The target is the cytochrome b5 heme-binding domain of mouse membrane-associated progesterone receptor component 2.

Target sequence: DFSLEQLRQYDGARTPRILLAVNGKVFDVTKGSKFYGPAGPYGIFAGRDASRGLATFCLDKDALRDEYDDLSDLNAVQMESVREWEMQFKEKYDYVGRLL

Starting nanobody, numbered sequentially rather than by an antibody scheme: QVQLQESGGGTVQPGGSLKLSCSAAPEFFLGNYVLGWFRQAPGQEREFVAGIRIKMNATYYADSVKGRFTISRDNAMNAVYLQMNSVKAEDTAVYYCAAARGGLGADSVSDFSYWGQGTQVTVSS

Backbone model:
Amino acid sequence: DFSLEQLRQYDGARTPRILLAVNGKVFDVTKGSKFYGPAGPYGIFAGRDASRGLATFCLDKDALRDEYDDLSDLNAVQMESVREWEMQFKEKYDYVGRLL
Amino acid sequence: QVQLQESGGGTVQPGGSLKLSCSAAPEFFLGNYVLGWFRQAPGQEREFVAGIRIKMNATYYADSVKGRFTISRDNAMNAVYLQMNSVKAEDTAVYYCAAARGGLGADSVSDFSYWGQGTQVTVSS
Repeated sequence: DFSLEQLRQYDGARTPRILLAVNGKVFDVTKGSKFYGPAGPYGIFAGRDASRGLATFCLDKDALRDEYDDLSDLNAVQMESVREWEMQFKEKYDYVGRLL
Repeated sequence: QVQLQESGGGTVQPGGSLKLSCSAAPEFFLGNYVLGWFRQAPGQEREFVAGIRIKMNATYYADSVKGRFTISRDNAMNAVYLQMNSVKAEDTAVYYCAAARGGLGADSVSDFSYWGQGTQVTVSS
């Protein structure tokens, strides 16, 4: 399991390994470094909780939180979107733990 | 009933430019889709060229076209474009518009479920 602070170490820059969280689950997306590495279109999510950005389709750092984000303000459509994203990551990448 | 329709193909000289268009059904702009371009040269497998995750406006490219081609969207027209600059002989191919539901980064043929009919681009001197 990973705290937000632990997660941030895995950003593809400090270490080659890239982790990100979706809906409280941490995935190893290292094999997707084309997309999640520093030069990739989704690099902003590397080492971060991507849930809010994915739910709102936002690639701005305003969609990132420095503290645990319980997503309590998202509406039902946005939460369904988060669950859909979670399933897609689970299908494509390795689940490696929970976000604390 | 046609969900994706390409246009704009033709003959262009090396170093020239050409703009391809893909007219897409409205659902590809309302839902969670990537639209992209693939190409297939004679005797080759279909290969990824460029993609755009529509609702995020996030674009990405194959290394062979990076810096020369630009993918873009027009939400009002439900269209995606491929601006091809500095074309080379190896760019000669049938270009296909394609769409994938889900998948944050889709770049393989198996990721895409919807395909257009293709438009021929020929680079000749």

All structures and binding effects here are model predictions, and experiments might show something different.

## Candidate 1: position 53

The binder's Arg53, in CDR2, rests against the target's Trp85. Arg53 to Gln: a better binder, by prediction, and now the best design so far. The glutamine only grazes the target's Tyr42, Phe57 and Trp85, so new contacts do not explain the gain. A smaller, neutral side chain may be easier to accommodate beside these aromatic rings.

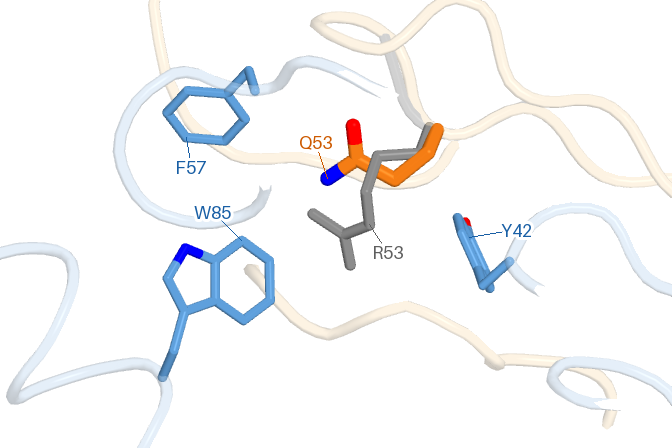
Arg53 to Gln, with the old side chain gray, the new one orange and the target's Tyr42, Phe57 and Trp85 blue. The close-ups each come from a single predicted structure, whose polar contacts are dashed; a bond that most other predictions lack is treated as absent in the text.

## Candidate 2: position 56

Met56, also in CDR2, lies against a hydrophobic patch formed by the target's Tyr42, Leu54, Phe57, Leu59 and Trp85. Met56 to Tyr likely disfavors complex formation and is dropped. The tyrosine keeps most of this packing and hydrogen-bonds to Trp85 and the Leu54 backbone, but the binder's Asn32 loses contact with Phe57 and Trp85. The new bonds may not repay the cost of fitting a hydroxyl into a greasy site.

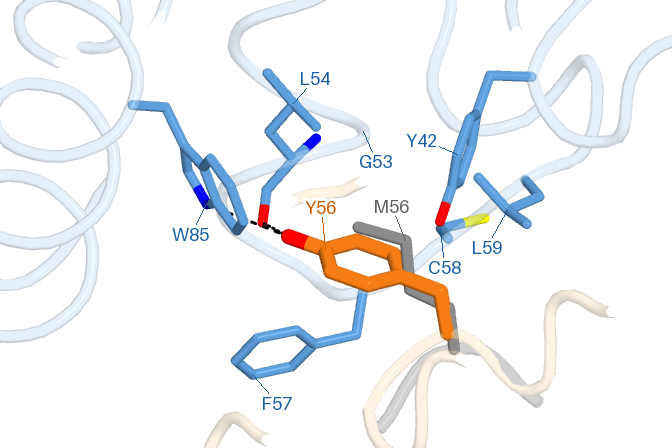
Met56 to Tyr, with the target's Tyr42, Leu54, Phe57, Leu59 and Trp85.

## Candidate 3: positions 103 and 104

In CDR3, Gly103 becomes Lys and Leu104 becomes Ile. The glycine's backbone hydrogen-bonds to the target's Gln88. The leucine nestles among the target's Tyr36, Tyr42, Leu54, Trp85 and Phe89, with a backbone hydrogen bond to Tyr42. In models of the complex, this variant binds about as favorably as the best design so far, which stays. Lys103 only brushes Trp85 and Gln88, Ile104 misses Tyr36, and the binder's Ala58 gains contact with the target's Pro41. Both mutations could be harmless, or their effects could cancel.

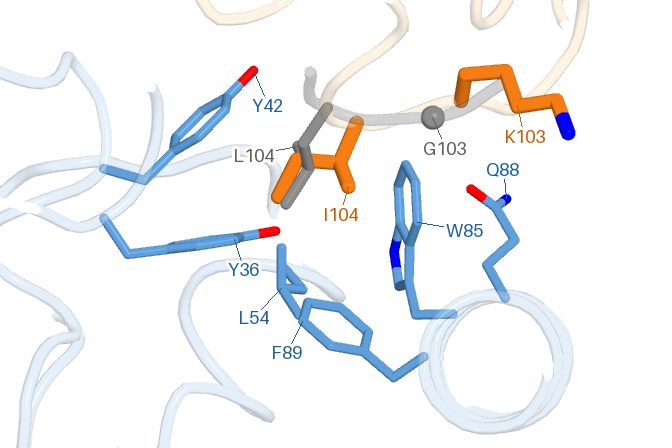
Leu104 to Ile and Gly103 to Lys, with the target's Tyr36, Tyr42, Leu54, Trp85, Gln88 and Phe89.

## Candidate 4: positions 102 and 105

In CDR3, Gly102 lightly touches the target's Gln88, and the Gly105 backbone hydrogen-bonds to the target's Lys92. Gly102 to Thr with Gly105 to Arg: a far worse predicted binder, so neither is kept. Thr102 makes little contact. Arg105 reaches the target's Phe35 and hydrogen-bonds to Tyr93, but loses the bond to Lys92 and puts a positive charge near it. Repulsion is a plausible cause, despite a new salt bridge from the binder's Asp111 to Lys92, though the threonine may also contribute.

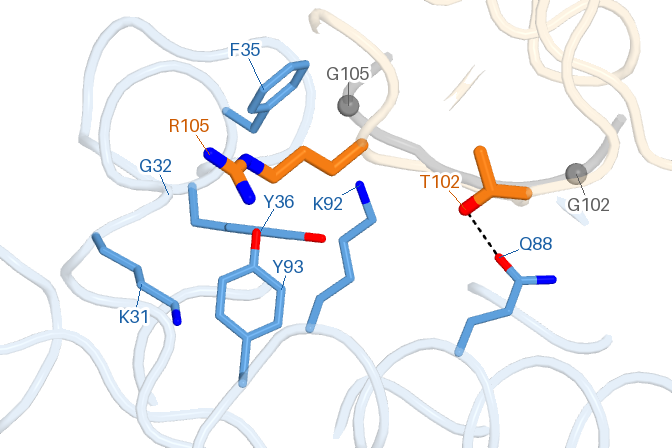
Gly105 to Arg and Gly102 to Thr, with the target's Phe35, Gln88, Lys92 and Tyr93.

## Candidate 5: position 56

Met56, on the target's hydrophobic patch around Leu54 and Phe57, now becomes Phe. This likely leaves complex formation about unchanged, and methionine stays. The ring keeps all of methionine's partners and adds the target's Cys58, while the binder's Asp111 forms a salt bridge with the target's Lys92. Since phenylalanine is tolerated, tyrosine's trouble probably came from its hydroxyl.

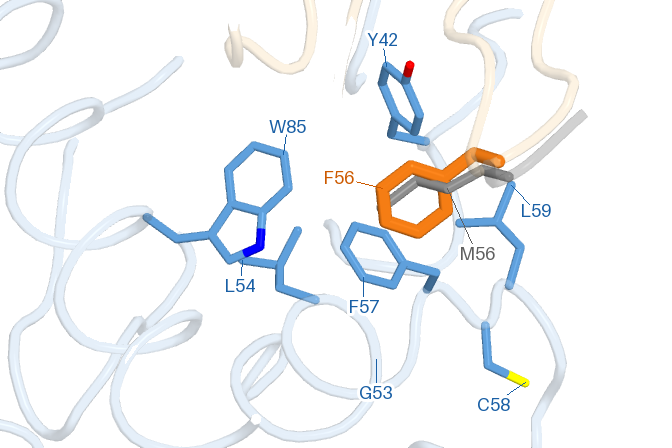
Met56 to Phe, with the target's Tyr42, Leu54, Phe57, Cys58, Leu59 and Trp85.

## Candidate 6: position 105

Gly105, whose backbone bonds to the target's Lys92, becomes Ala. The variant is modelled to bind about as well as the best design so far and is not adopted. Alanine preserves the hydrogen bond and sets its methyl group against the target's Phe35. There appears to be room for a small side chain here.

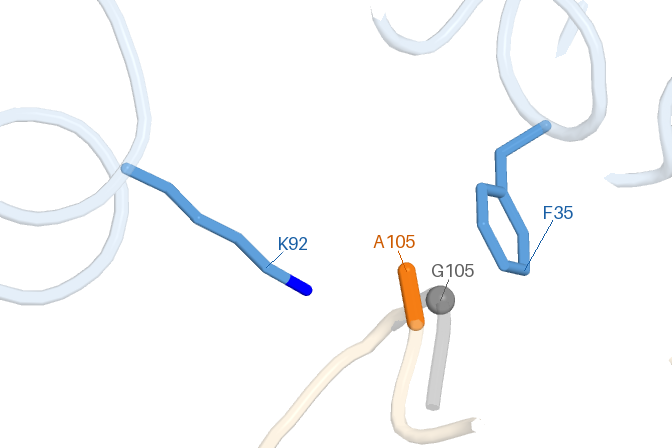
Gly105 to Ala, with the target's Phe35 and Lys92.

## Candidate 7: positions 56 and 105

Met56 covers the target's hydrophobic patch, and Gly105 bonds to the target's Lys92. Met56 to Leu with Gly105 to Lys: a much worse binder in the prediction, and both are discarded. The model finds no reliable placement for this binder, so there are no contacts to interpret. A long, positive side chain at 105 is again a suspect, but the leucine cannot be cleared.

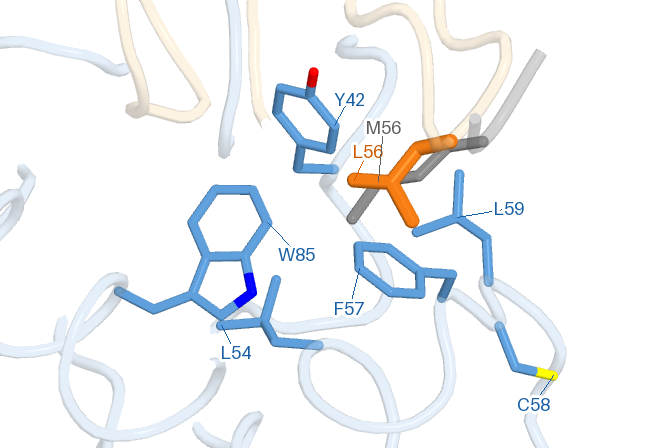
Met56 to Leu, with the target's Tyr42, Leu54, Phe57, Leu59 and Trp85.

## Candidate 8: positions 60 and 107

Tyr60 in CDR2 leans on the target's Phe35 and Pro41. Asp107 in CDR3 also touches Phe35 and forms a salt bridge with the target's Lys34. Tyr60 to Asn with Asp107 to Glu likely has little effect on complex formation, and neither is kept. Glu107 retains the salt bridge, and the binder's Tyr61 gains a backbone hydrogen bond to Lys34. However, Asn60 misses Pro41, and the binder's Leu104 loses its contacts with the target's Tyr36 and Leu54 and its bond to Tyr42. Gains and losses may balance.

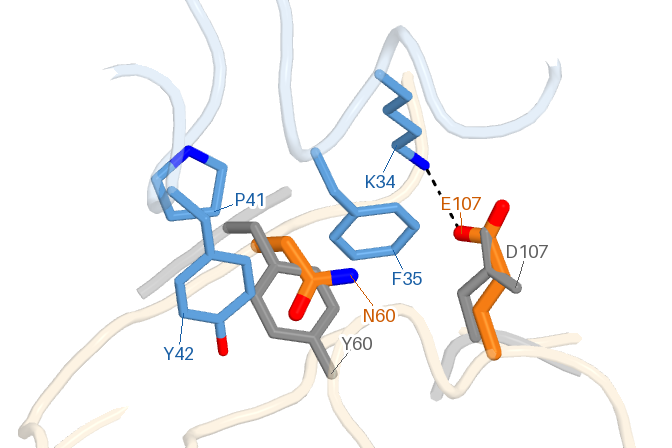
Asp107 to Glu and Tyr60 to Asn, with the target's Lys34, Phe35, Pro41 and Tyr42.

## Candidate 9: positions 55 and 107

Lys55 in CDR2, which lies against the target's Phe57, becomes Arg, and Asp107, paired with the target's Lys34, becomes Asn. In the modelled complex, the variant binds about as favorably as the best design so far, which is retained. Arg55 still meets Phe57, but Asn107 only skims Lys34 and Phe35, and the binder's Gly105 loses its bond to the target's Lys92. The salt bridge seems dispensable, perhaps because water competes for such charges.

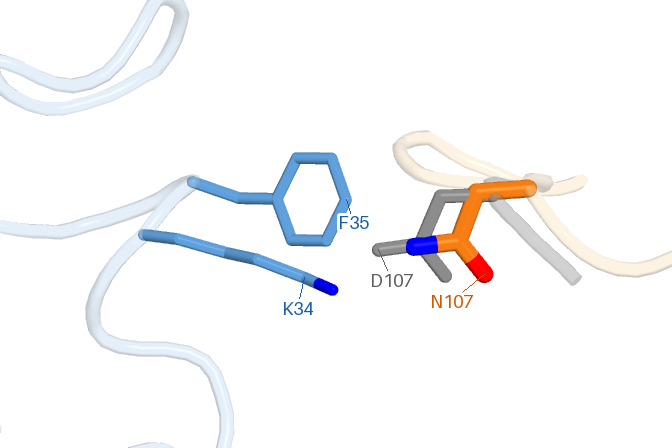
Asp107 to Asn, with the target's Lys34 and Phe35.

## Candidate 10: positions 53 and 60

Gln53 grazes the target's Tyr42, Phe57 and Trp85, while Tyr60 contacts its Phe35 and Pro41. Gln53 to Arg with Tyr60 to Arg: a far worse predicted binder, which is set aside. No dependable bound structure emerges. Restoring Arg53 undoes the earlier gain, and Arg60 may add a penalty by bringing positive charge toward the target's Lys34.

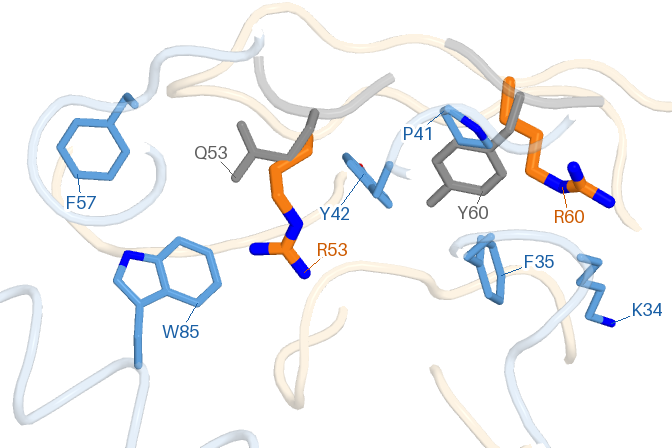
Tyr60 to Arg and Gln53 to Arg, with the target's Lys34, Phe35, Pro41, Tyr42, Phe57 and Trp85.

## Candidate 11: positions 53 and 60

Gln53, at the edge of the target's aromatic rings, becomes Trp, and Tyr60, against the target's Phe35 and Pro41, becomes Lys. The pair likely disfavors complex formation strongly and is not kept. Again the binder cannot be placed with confidence. This candidate and the last both combine a large residue at 53 with a positive one at 60, so crowding, repulsion or both could be responsible.

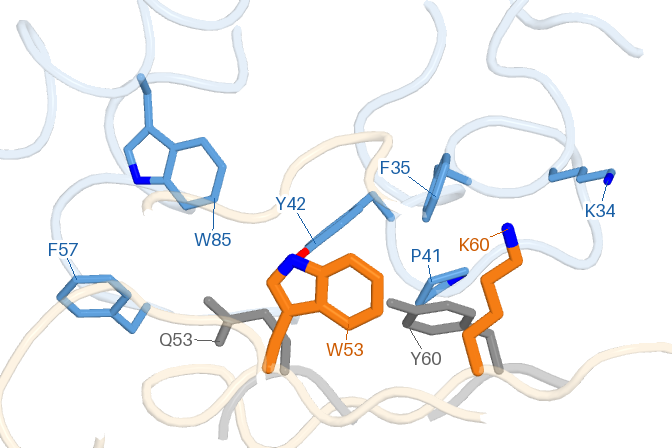
Gln53 to Trp and Tyr60 to Lys, with the target's Lys34, Phe35, Pro41, Tyr42, Phe57 and Trp85.

## Candidate 12: positions 103 and 107

Gly103, bonded through its backbone to the target's Gln88, becomes Lys, and Asp107, which meets the target's Lys34 and Phe35, becomes Asn. The variant is computed to bind more favorably than the best design so far and takes its place, carrying Gln53, Lys103 and Asn107. The lysine has only glancing contact with the target's Trp85 and Gln88, and the asparagine keeps Phe35 without the salt bridge. These contacts do not account for the gain, and neither mutation has been tried alone.

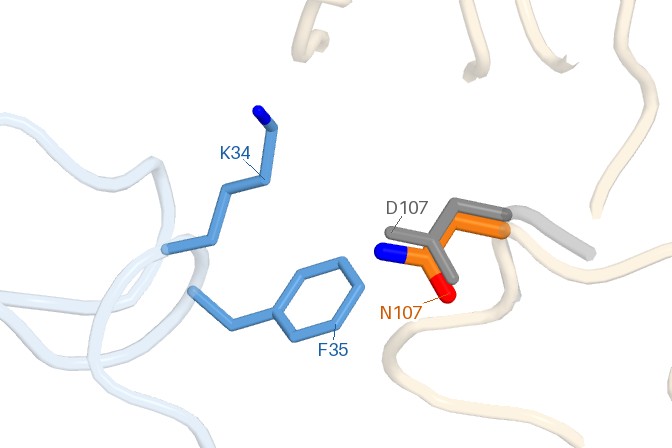
Asp107 to Asn, with the target's Lys34 and Phe35.

## Candidate 13: position 104

Leu104 fills the pocket lined by the target's Tyr36, Tyr42, Leu54, Trp85 and Phe89. Leu104 to Ile: a worse binder, as predicted by the model, so leucine stays. Isoleucine keeps the backbone bond to Tyr42 but no longer reaches Tyr36 or Phe89. It branches closer to the backbone than leucine and probably fills the pocket less well. In hindsight, Lys103 may have offset such a cost in candidate 3.

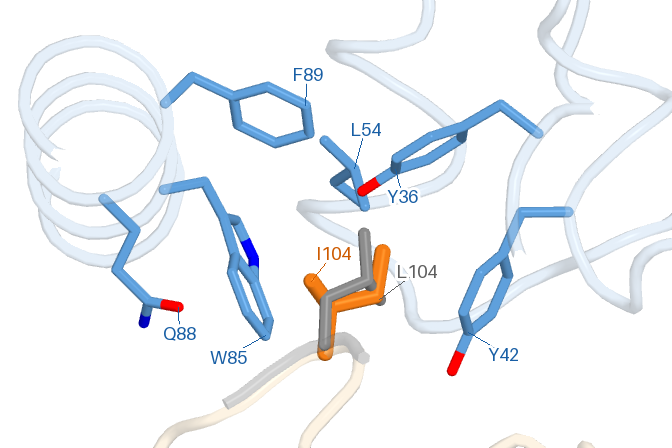
Leu104 to Ile, with the target's Tyr36, Tyr42, Leu54, Trp85 and Phe89.

## Candidate 14: position 105

Gly105 makes its backbone bond to the target's Lys92. Gly105 to Leu likely disfavors complex formation and is left behind. Leucine contacts the target's Phe35, Tyr36 and Tyr42, but the Lys92 bond disappears. The binder's Tyr60 also loses the target's Pro41, and its Asn107 loses Phe35. Although some contacts form elsewhere, bulk at 105 seems to displace neighbors even without a charge.

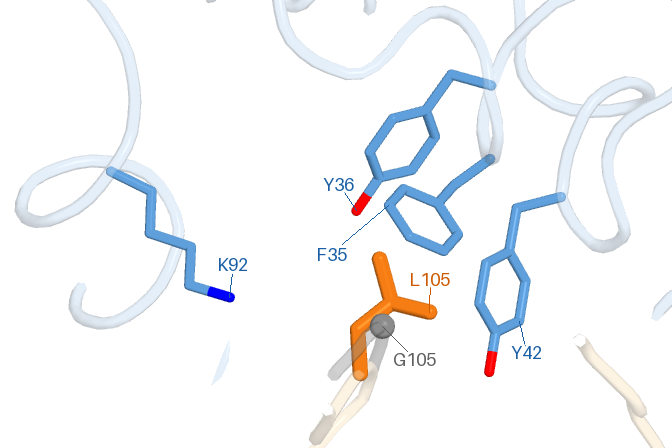
Gly105 to Leu, with the target's Phe35, Tyr36, Tyr42 and Lys92.

## Candidate 15: positions 103 and 104

Lys103, which brushes the target's Trp85 and Gln88, becomes Thr, and Leu104, in the target's aromatic pocket, becomes Ile. In models, this variant binds less favorably than the best design so far, and neither mutation is kept. Thr103 makes the same faint contacts as lysine, while Ile104 again misses the target's Tyr36 and Phe89. The isoleucine could explain the decline by itself, and threonine does not rescue it.

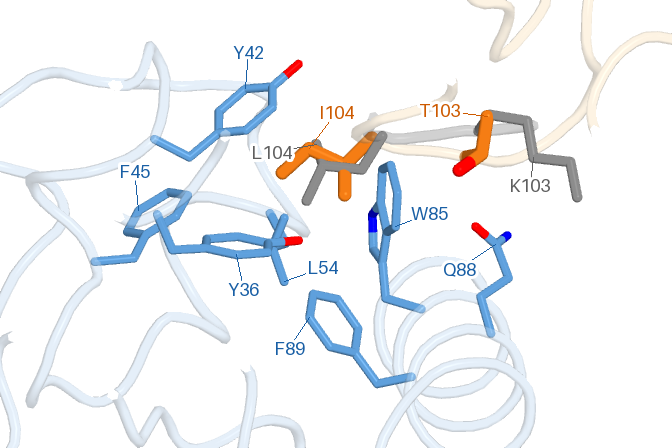
Leu104 to Ile and Lys103 to Thr, with the target's Tyr36, Tyr42, Leu54, Trp85, Gln88 and Phe89.

## Candidate 16: positions 60 and 106

Tyr60 rests on the target's Phe35 and Pro41, and Ala106 in CDR3 just reaches Phe35. Tyr60 to Asp with Ala106 to Val: a worse predicted binder, so both are dropped. Asp60 gains a salt bridge with the target's Lys34 but gives up Pro41, and Val106 adds little. The binder's Gly102 and Leu104 lose their backbone bonds to the target's Gln88 and Tyr42, respectively, and Leu104 also loses Leu54. Either mutation may unsettle CDR3 by more than the salt bridge repays.

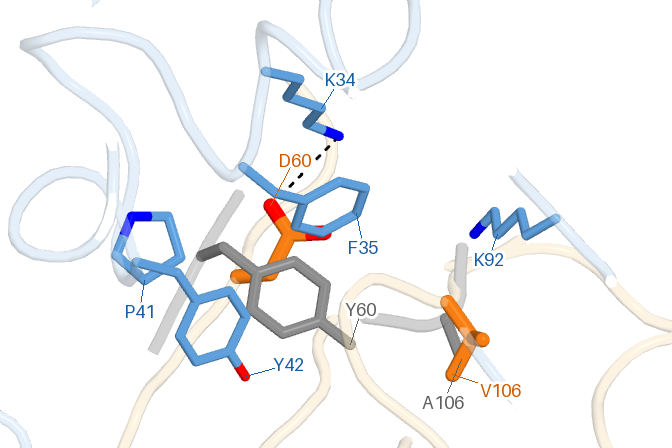
Tyr60 to Asp and Ala106 to Val, with the target's Lys34, Phe35, Pro41, Tyr42 and Lys92.

## Candidate 17: positions 104 and 105

Leu104 occupies the target's aromatic pocket, and Gly105 bonds to the target's Lys92. Leu104 to Ile with Gly105 to Arg likely disfavors complex formation by a wide margin, and the pair is discarded. The model yields no trustworthy arrangement of the complex. The drop exceeds that for isoleucine alone, suggesting that arginine adds a penalty of its own.

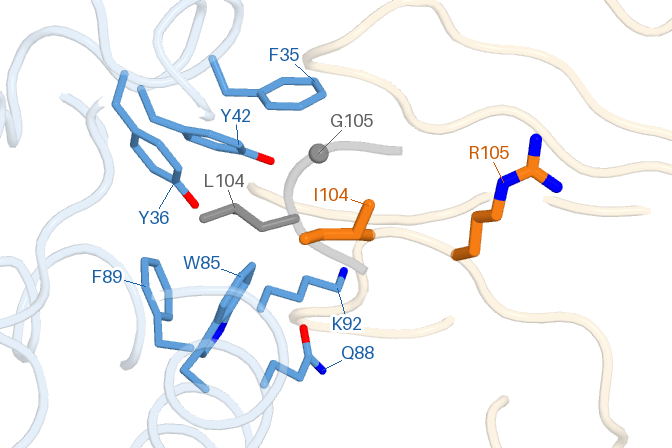
Leu104 to Ile and Gly105 to Arg, with the target's Phe35, Tyr36, Tyr42, Trp85, Phe89 and Lys92.

## Candidate 18: positions 56 and 105

Met56, which in this design touches the target's Leu54, Phe57 and Leu59, becomes Phe, and Gly105, bonded to the target's Lys92, becomes Ala. The variant is modelled to bind more favorably than the best design so far, and both mutations are kept. Phe56 extends the packing to the target's Tyr42 and Trp85. Ala105 adds Phe35 while holding the Lys92 bond, and the binder's Leu104 gains a backbone bond to the target's Gln88. Each mutation was roughly neutral alone in an earlier design, so small gains may add up, or may depend on Lys103 and Asn107.

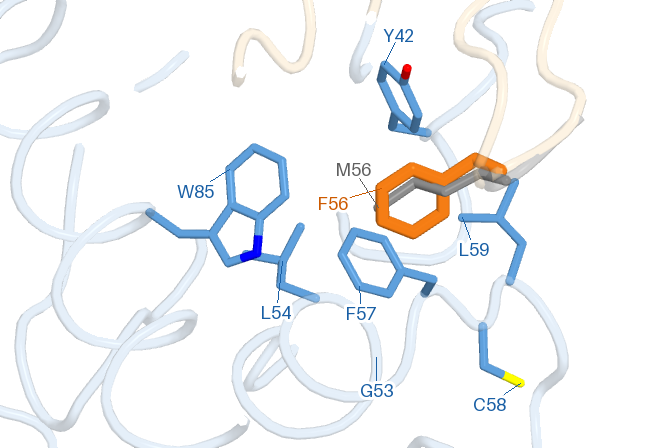
Met56 to Phe, with the target's Tyr42, Leu54, Phe57, Leu59 and Trp85.

## The resulting design

Candidate 18 is the best design overall, combining Arg53 to Gln, Met56 to Phe, Gly103 to Lys, Gly105 to Ala and Asp107 to Asn. It is predicted to bind far better than the starting nanobody, and its interface is modelled with confidence.

Final sequence: QVQLQESGGGTVQPGGSLKLSCSAAPEFFLGNYVLGWFRQAPGQEREFVAGIQIKFNATYYADSVKGRFTISRDNAMNAVYLQMNSVKAEDTAVYYCAAARGKLAANSVSDFSYWGQGTQVTVSS

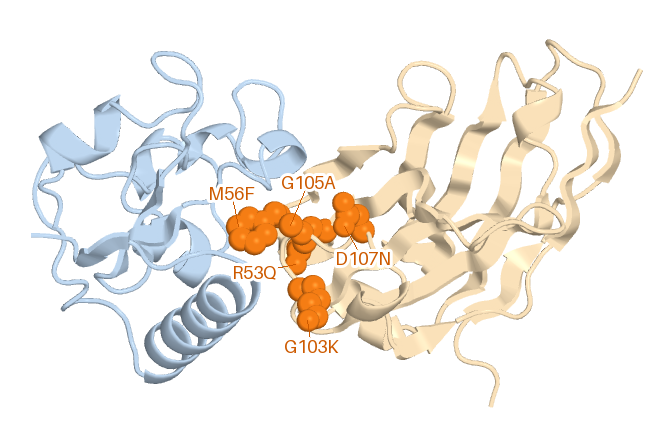
The whole final complex, with the target pale blue, the binder pale orange and the side chains that differ from the start as orange spheres.

## What the target wants

The predictions favor close-fitting hydrophobic side chains at two binder positions. At 104, leucine suits the pocket formed by the target's Tyr36, Tyr42, Leu54, Trp85 and Phe89 better than isoleucine does. At 56, phenylalanine or methionine suits the adjoining patch around the target's Phe57 and Leu59, whereas tyrosine is disfavored.

Around these anchors, backbone hydrogen bonds from binder positions 102, 104 and 105 hold CDR3 against the target's Tyr42, Gln88 and Lys92. Position 105 should stay small, as alanine or glycine: leucine is predicted to weaken binding, and every candidate with arginine or lysine there fares far worse.

Glutamine is preferred to arginine at binder position 53. Tyrosine at 60 covers the target's Phe35 and Pro41, and positive replacements there are best avoided, though they were only tried alongside large residues at 53. Lys103 and Asn107 are favored as a pair, for reasons the contacts leave unclear. Extra salt bridges or hydrogen bonds bring no dependable predicted benefit when they come at the expense of the surrounding packing.